Side-chain swaps in a minibinder against a Salinibacterium DUF4279 protein

The target was a DUF4279 domain-containing protein from Salinibacterium, possibly represented by a single domain. The site comprised a set of β-strands and neighbouring loops, and the starting design was a 94-residue minibinder. No experimental measurements were used; all structures and binding effects were computational predictions.

Target sequence: MVIDGKASLSIKSLTHTAAAVTAVLGLEPTATAELGDPVGRVRTGSDGKPSMRERTHSIWVLDSPEMLSAEESDFSSVHGLIETLQPKRTALDKLREHYFIEIAWNGYSDRMQAGFLIPADLLAAMGALGIDFHGQVFFKQTGSGDES

Starting binder: MIVLKIEKDGKTIRVVRESENKFLIDVDNVVLLVAEIEGNSIIFTEINGLELGEVYVDGDNLDYDSARDIEERFPEIDSEVLYKIVKVIKKYMN

In silico complex, binder last:
């Protein structure tokens, strides 16, 4: 069985701002970052090795409002994001011209192998909104935590 | 392979080595961050693609200026926890 870990709407652009996403969608994000800004804090040390990593894309993130449970995944976190986005179809169509729009989802399994079922109507709703599903499942690790 | 396990404030924080240069940081089985070795840096990114920080490693010098942004997003991964995570990942850097 796969349990839900976390789901977020992620809207990224190589050329356009995260602030513009807020304006177009009329939704407050959980987190944003802008193209060209430093990743983390800019550190300017004299003669040191500056850590001046610049962002190569903007990103706009909205976390699912659904709290995840230890029960088998029914993709309720993804359904919640889709419900929020249904009235925003026209805005998403505009954004897609310059942004990549996906739902990032992760799941966990305490088994060596597990399947999951994405309902057909959820797949259709994501497709109609032009939203990719980017899923990862993390499976139980059998190694020790001790350094060997 | 689990390379670090921390118990803090009733939560279990793990660092799992996924591949040669890629590590997963989870809290109670929820992966919050991916850490990747890139040259002399460790780059921390959320699953959603948001890059939260970089720790630059120059011998024994570690530049943690990005630690506050990680802690603001994920309070479970404070500067003390991040220091431990970086120390273990550093063992796999060349």
């Amino acid at each position: 069985m796969v349990i839900d870990g976390k789901a977020s709407l992620s809207i990224k652009s190589l050329t356009h701002t995260a602030a513009a996403v807020t304006a177009v969608l009329g939704l407050e994000p959980t987190a944003t970052a802008e193209l060209g800004d430093p990743v983390g804090r800019v550190r300017t040390g004299s003669d040191g090795k500056p850590s001046m990593r610049e962002r190569t894309h903007s990103i706009w993130v909205l976390d699912s409002p659904e709290m995840l449970s230890a029960e088998e995944s029914d993709f309720s976190s993804v359904h919640g994001l889709i419900e929020t986005l249904q009235p925003k179809r026209t805005a998403l169509d505009k954004l897609r011209e310059h942004y990549f729009i996906e739902i990032a989802w992760n799941g966990y399994s305490d088994r060596m192998q597990a399947g999951f079922l994405i309902p057909a109507d959820l797949l259709a709703a994501m497709g109609a909104l032009g939203i990719d599903f980017h899923g990862q499942v993390f499976f139980k690790q059998t190694g020790s935590g001790d350094e060997s | 392979m689990i390379v670090l396990k921390i118990e803090k404030d009733g939560k279990t924080i793990r660092v799992v080595r996924e591949s040669e240069n890629k590590f997963l940081i989870d809290v109670d089985n929820v992966v919050l961050l991916v850490a990747e070795i890139e040259g002399n840096s460790i780059i921390f990114t959320e699953i959603n693609g948001l890059e939260l920080g970089e720790v630059y490693v120059d011998g024994d010098n570690l530049d943690y200026d990005s630690a506050r942004d990680i802690e603001e997003r994920f309070p479970e991964i404070d500067s003390e926890v991040l220091y431990k995570i970086v120390k273990v990942i550093k063992k796999y850097m060349n």

All swaps were made in the binder. Each variant was built on and compared with the parent sequence, meaning the best design up to that point.

The binder was modified through L4R+L50M, and its predicted affinity held about steady. Binder L50, in a loop, had rested against target I59, and the longer methionine also reached target A31, T32 and A33. Position 4, in the first strand, only skimmed the target with either side chain. The binder V31 backbone lost its hydrogen bond to target N106, and the parent sequence was retained.

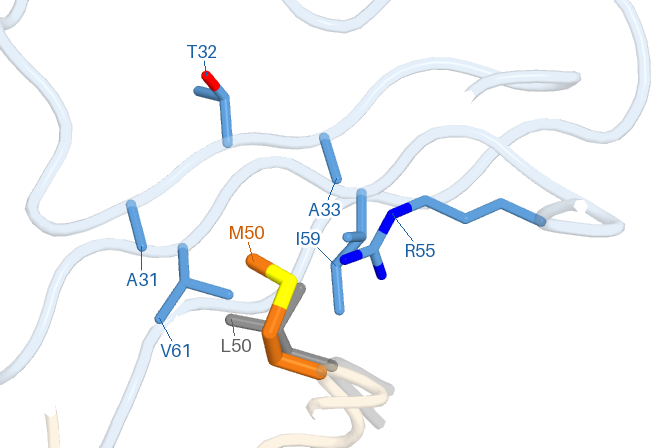
L50M near target A31, T32, A33 and I59, with the old side chain gray, the new one orange and target residues blue. In every panel, a dashed line is a polar contact in that particular model; the discussion ignores those that don't recur across predictions.

Predicted affinity for the V16L+L50K variant went down sharply. In the parent sequence, binder strand residue V16 lay against target Q141, and binder L50 against target I59. The variant could not be placed reliably, so its contacts were unknown. A charge beside the nonpolar I59 may have been unfavorable, but the swaps were not separated.

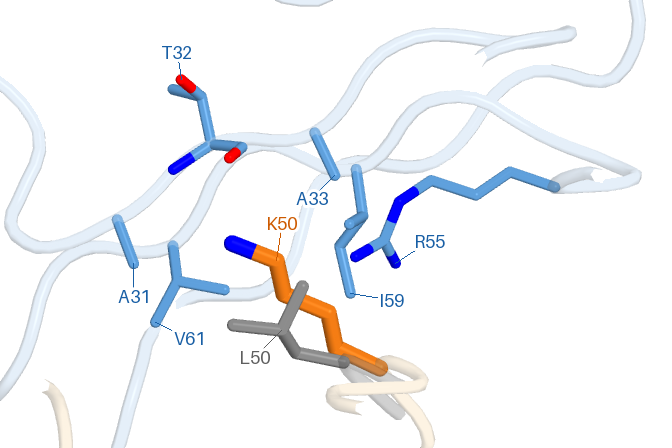
L50K near target A31, I59 and V61, with the variant overlaid on the earlier design's pose.

When E54R was tried, modelled binding dropped. Binder E54, in strand 6, had only brushed target V39 and R53. The arginine lay against R53, bringing like charges together, and binder E38 lost its salt bridge to that residue. Repulsion was a likely cause.

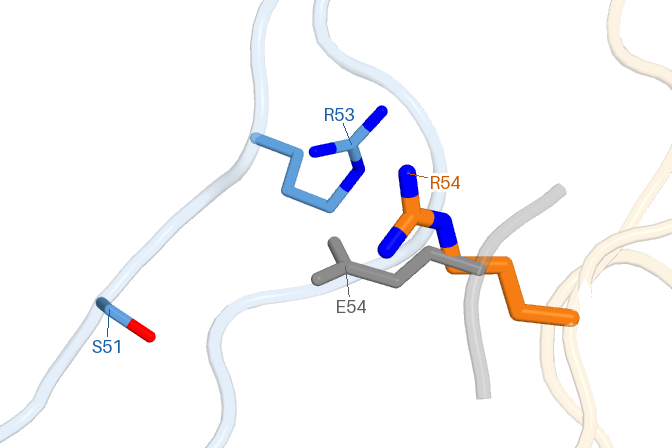
E54R beside target S51 and R53.

The predicted interface after E51K+L52I was plausibly much less stable. Binder loop residue E51 had contacted target V39, formed a salt bridge with target R53 and made a backbone hydrogen bond to target R55, whereas binder L52 was peripheral. No dependable pose emerged. Charge reversal near these arginines was the likelier explanation, although L52I could have contributed.

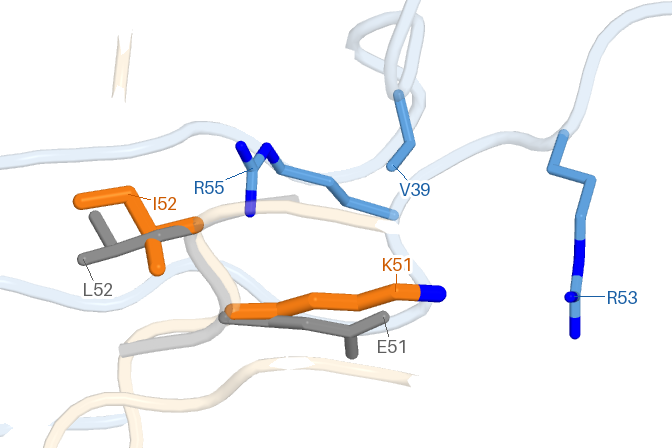
E51K+L52I near target V39, R53 and R55.

In a word, the prediction for D69Q was better. Binder D69, in the first helix, had grazed target G40. Glutamine hydrogen-bonded to the target V39 backbone and to target R55, probably because it is longer and can both donate and accept hydrogen bonds. Binder D58 also gained a salt bridge with target R43. This variant became the parent sequence.

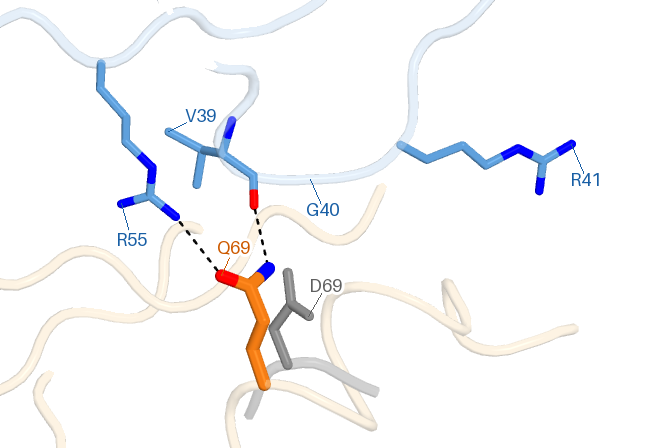
D69Q among target V39, G40, R41 and R55.

For D65R, the model indicated impaired binding. Binder D65, in the same helix, had lightly touched target R41. The arginine instead lay against target R43, which lost its salt bridge with binder D58. Replacing an acid with a base probably suited this positively charged loop poorly.

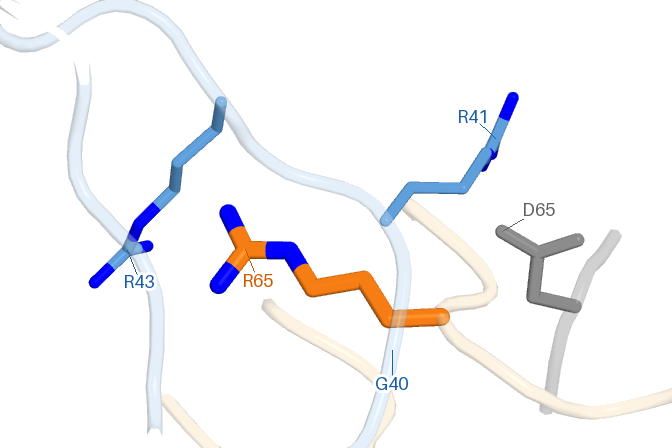
D65R near target G40, R41 and R43, with the old binder overlaid on the new pose.

With the binder modified through R14K+I47L, predicted affinity rose. Binder strand residue R14 had skimmed target Y108, and lysine made no persistent contact. In the binder loop, I47 had contacted target F138, while leucine reached both F138 and target N106. Leucine's different branching may have fitted this surface better, although neither swap was tested alone. Both entered the parent sequence.

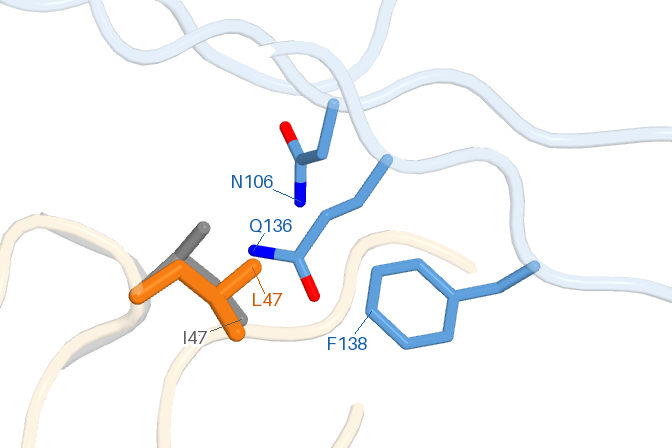
I47L beside target N106, Q136 and F138.

Predicted affinity for the E54V+Y64L variant stayed about the same. Binder E54 by then rested against target R53, and valine kept that contact while adding target V39. Binder helix position 64 had no lasting contact before or after. The hydrogen bonds of binder Q69 and the salt bridge of binder D58 disappeared, so the contacts did not readily explain the tie. Neither swap was kept.

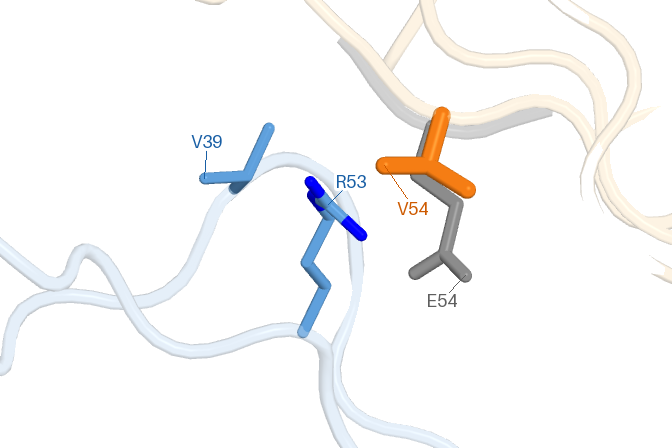
E54V beside target V39 and R53.

On trying I2L+S66K, computed binding fell. Binder position 2, in the first strand, traded packing on target Q141 for a backbone hydrogen bond with target T142. Binder helix residue S66 had grazed target G40, whereas lysine pressed against G40 and target R41, possibly an unfavorable place for positive charge. Target R53 also lost binder E38 and I43 as partners, while gaining a salt bridge with binder E54.

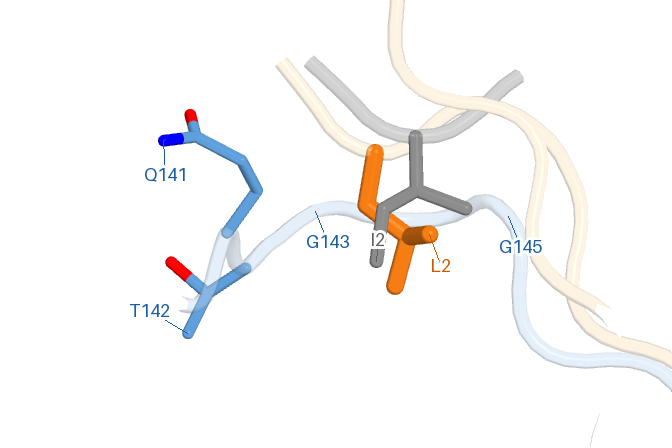
I2L near target Q141, T142, G143 and G145.

After N29G, the modelled interface was plausibly less stable. Binder loop residue N29 had lain against target Y108; glycine made a backbone hydrogen bond to target K140 instead. The binder V31 backbone switched from target N106 to Y108, and binder N48 lost its backbone hydrogen bond to target K12. Removing the side chain may have loosened the loop and shifted the adjoining strand.

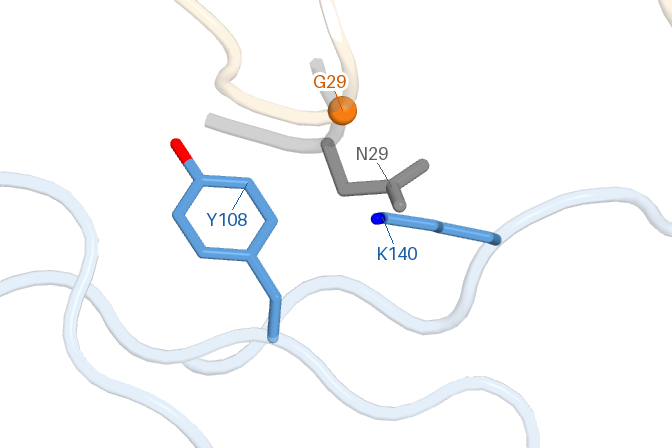
N29G near target Y108 and K140.

Summed up briefly, S66K+I89V was predicted to be far worse. Binder position 66 went from brushing target G40 to brushing target V39, and position 89, in the second helix, had no stable target contact in either form. Binder Q69 and D58 lost their polar contacts, but the same losses had been tolerated with E54V+Y64L. The recurrence of S66K cast suspicion on the lysine without isolating it.

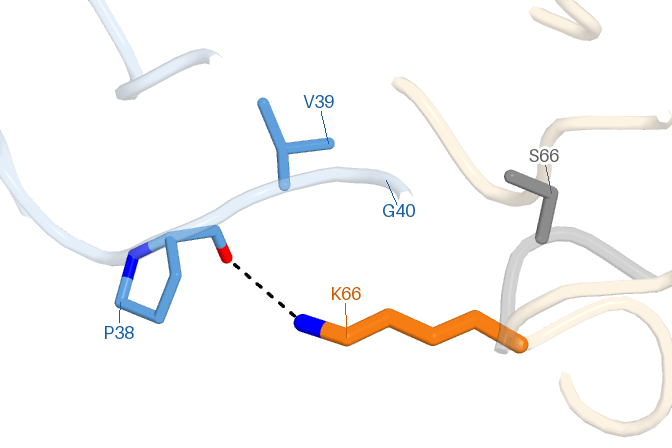
S66K near target P38, V39 and G40.

The model's result for V30D+I43A was severely impaired binding. Binder strand residue V30 had packed against target G5, whereas aspartate contacted and hydrogen-bonded to target Y108. Binder strand residue I43 had supported target R53, which alanine hardly reached. Binder N29 also lost contact with Y108. The new hydrogen bond may not have compensated for the loss of nonpolar packing.

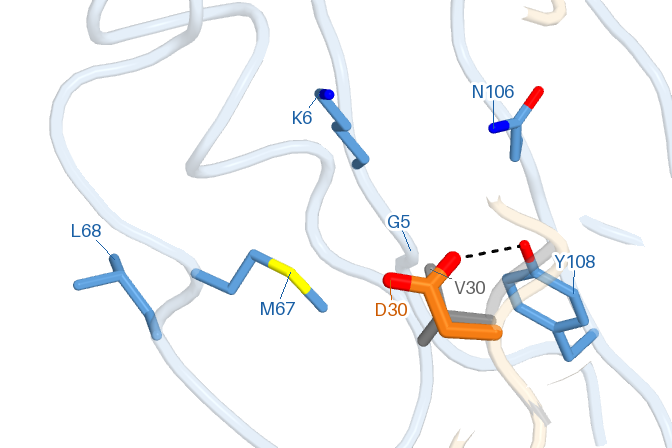
V30D near target G5, K6, N106 and Y108.

The binder was next modified through I2Q+G49W, and its predicted affinity fell steeply. Binder position 2 left target Q141 and only skimmed target G145, D146 and E147. Binder loop residue G49 had lightly touched target K12, H57 and I59; tryptophan packed against target A31, I59 and V61 and made a backbone hydrogen bond to H57. However, binder L47 lost target N106, and binder E46 approached the like-charged target D63. The bulky ring may have displaced the loop.

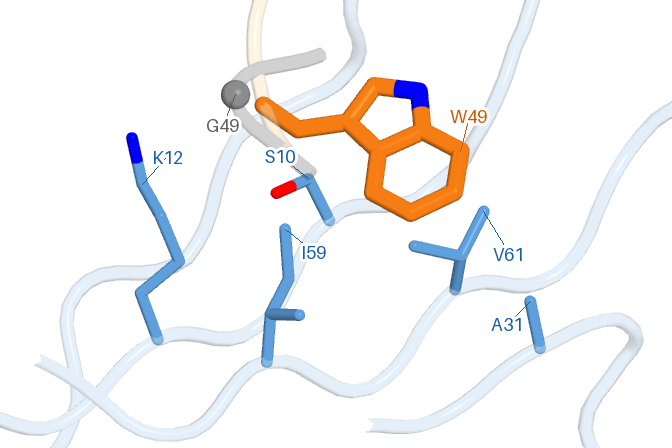
G49W among target S10, K12, A31, I59 and V61.

Predicted affinity for the I2L+L24T variant went up. Binder position 2 left target Q141 for glancing contacts with target G145 and D146, while binder strand position 24 stayed against target F138. Target K140 gained a salt bridge with binder D26 and packing from binder N29, although binder M1 and V16 lost Q141. The smaller threonine may have let this strand settle nearer K140, but its effect was not isolated. Both swaps joined the parent sequence.

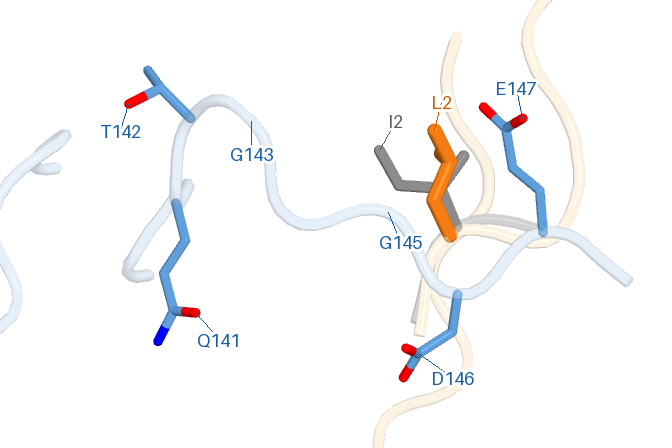
I2L near target Q141, G145, D146 and E147.

When D26Q+I43E was tried, modelled binding declined. Binder strand residue D26 had formed a salt bridge with target K140, whereas glutamine held no contact, and binder N29 lost K140 too. Binder position 43 exchanged packing on target R53 for a salt bridge, but binder E38 lost its own. Acids at R53 may have merely replaced one another while K140 was left unpaired.

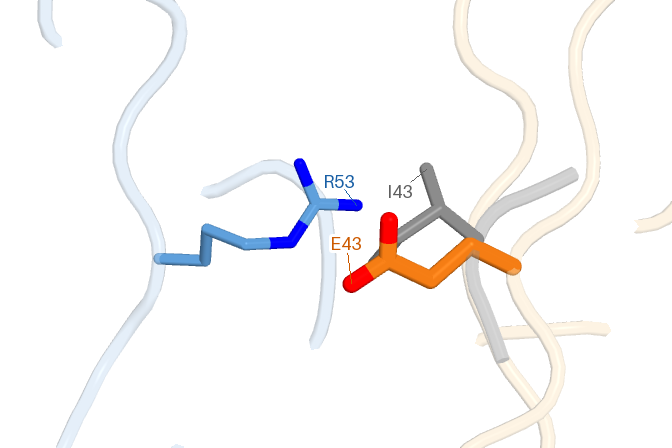
I43E beside target R53.

The predicted interface after M1H was plausibly about as stable as before. Neither side chain at the binder's N-terminus contacted the target consistently. The binder V31 hydrogen bond to target N106 was lost at no evident cost, and the parent sequence was retained.

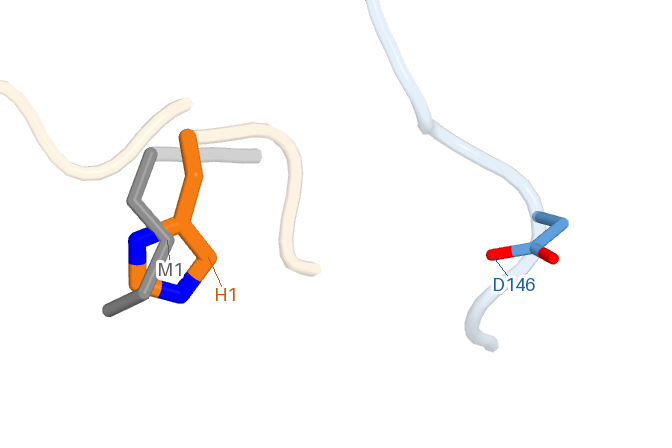
M1H near target D146.

The best design overall carried I2L+R14K+L24T+I47L+D69Q. It was predicted to bind far better than the starting design, and its interface was modelled with confidence.

Final binder: MLVLKIEKDGKTIKVVRESENKFTIDVDNVVLLVAEIEGNSIIFTELNGLELGEVYVDGDNLDYDSARQIEERFPEIDSEVLYKIVKVIKKYMN

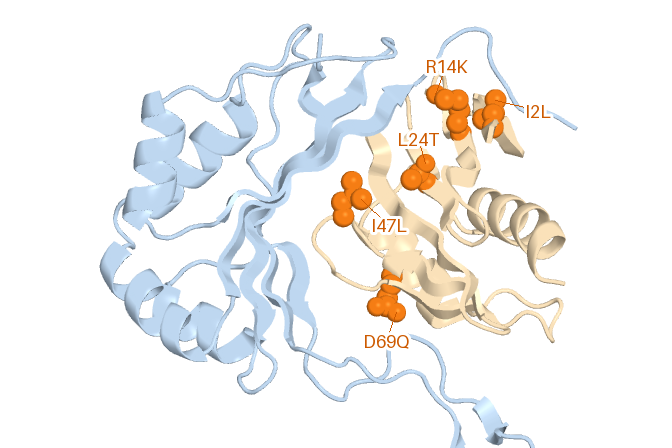
The final complex, with the target pale blue, the binder pale orange and side chains that differ from the start as orange spheres.

On the target's strands, the predictions favored compact, uncharged packing: binder T24, V31 and L47 against target F138, binder N29 and V30 against target Y108, and leucine or methionine at binder position 50 against target I59. Binder N48 hydrogen-bonded to target S8, S10 and K12. At the target's basic residues, the favored design placed acids: binder D26 at target K140, binder E38 and E51 at target R53, and binder D58 at target R43. Binder I43 added nonpolar support for R53, and glutamine was preferred to aspartate at binder position 69, beside target V39 and R55.

The predictions most directly disfavored arginine at binder positions 54 and 65 and glycine at 29. Paired swaps also argued, less conclusively, against lysine at binder positions 50, 51 and 66, tryptophan at 49, aspartate at 30, and replacing D26 or I43.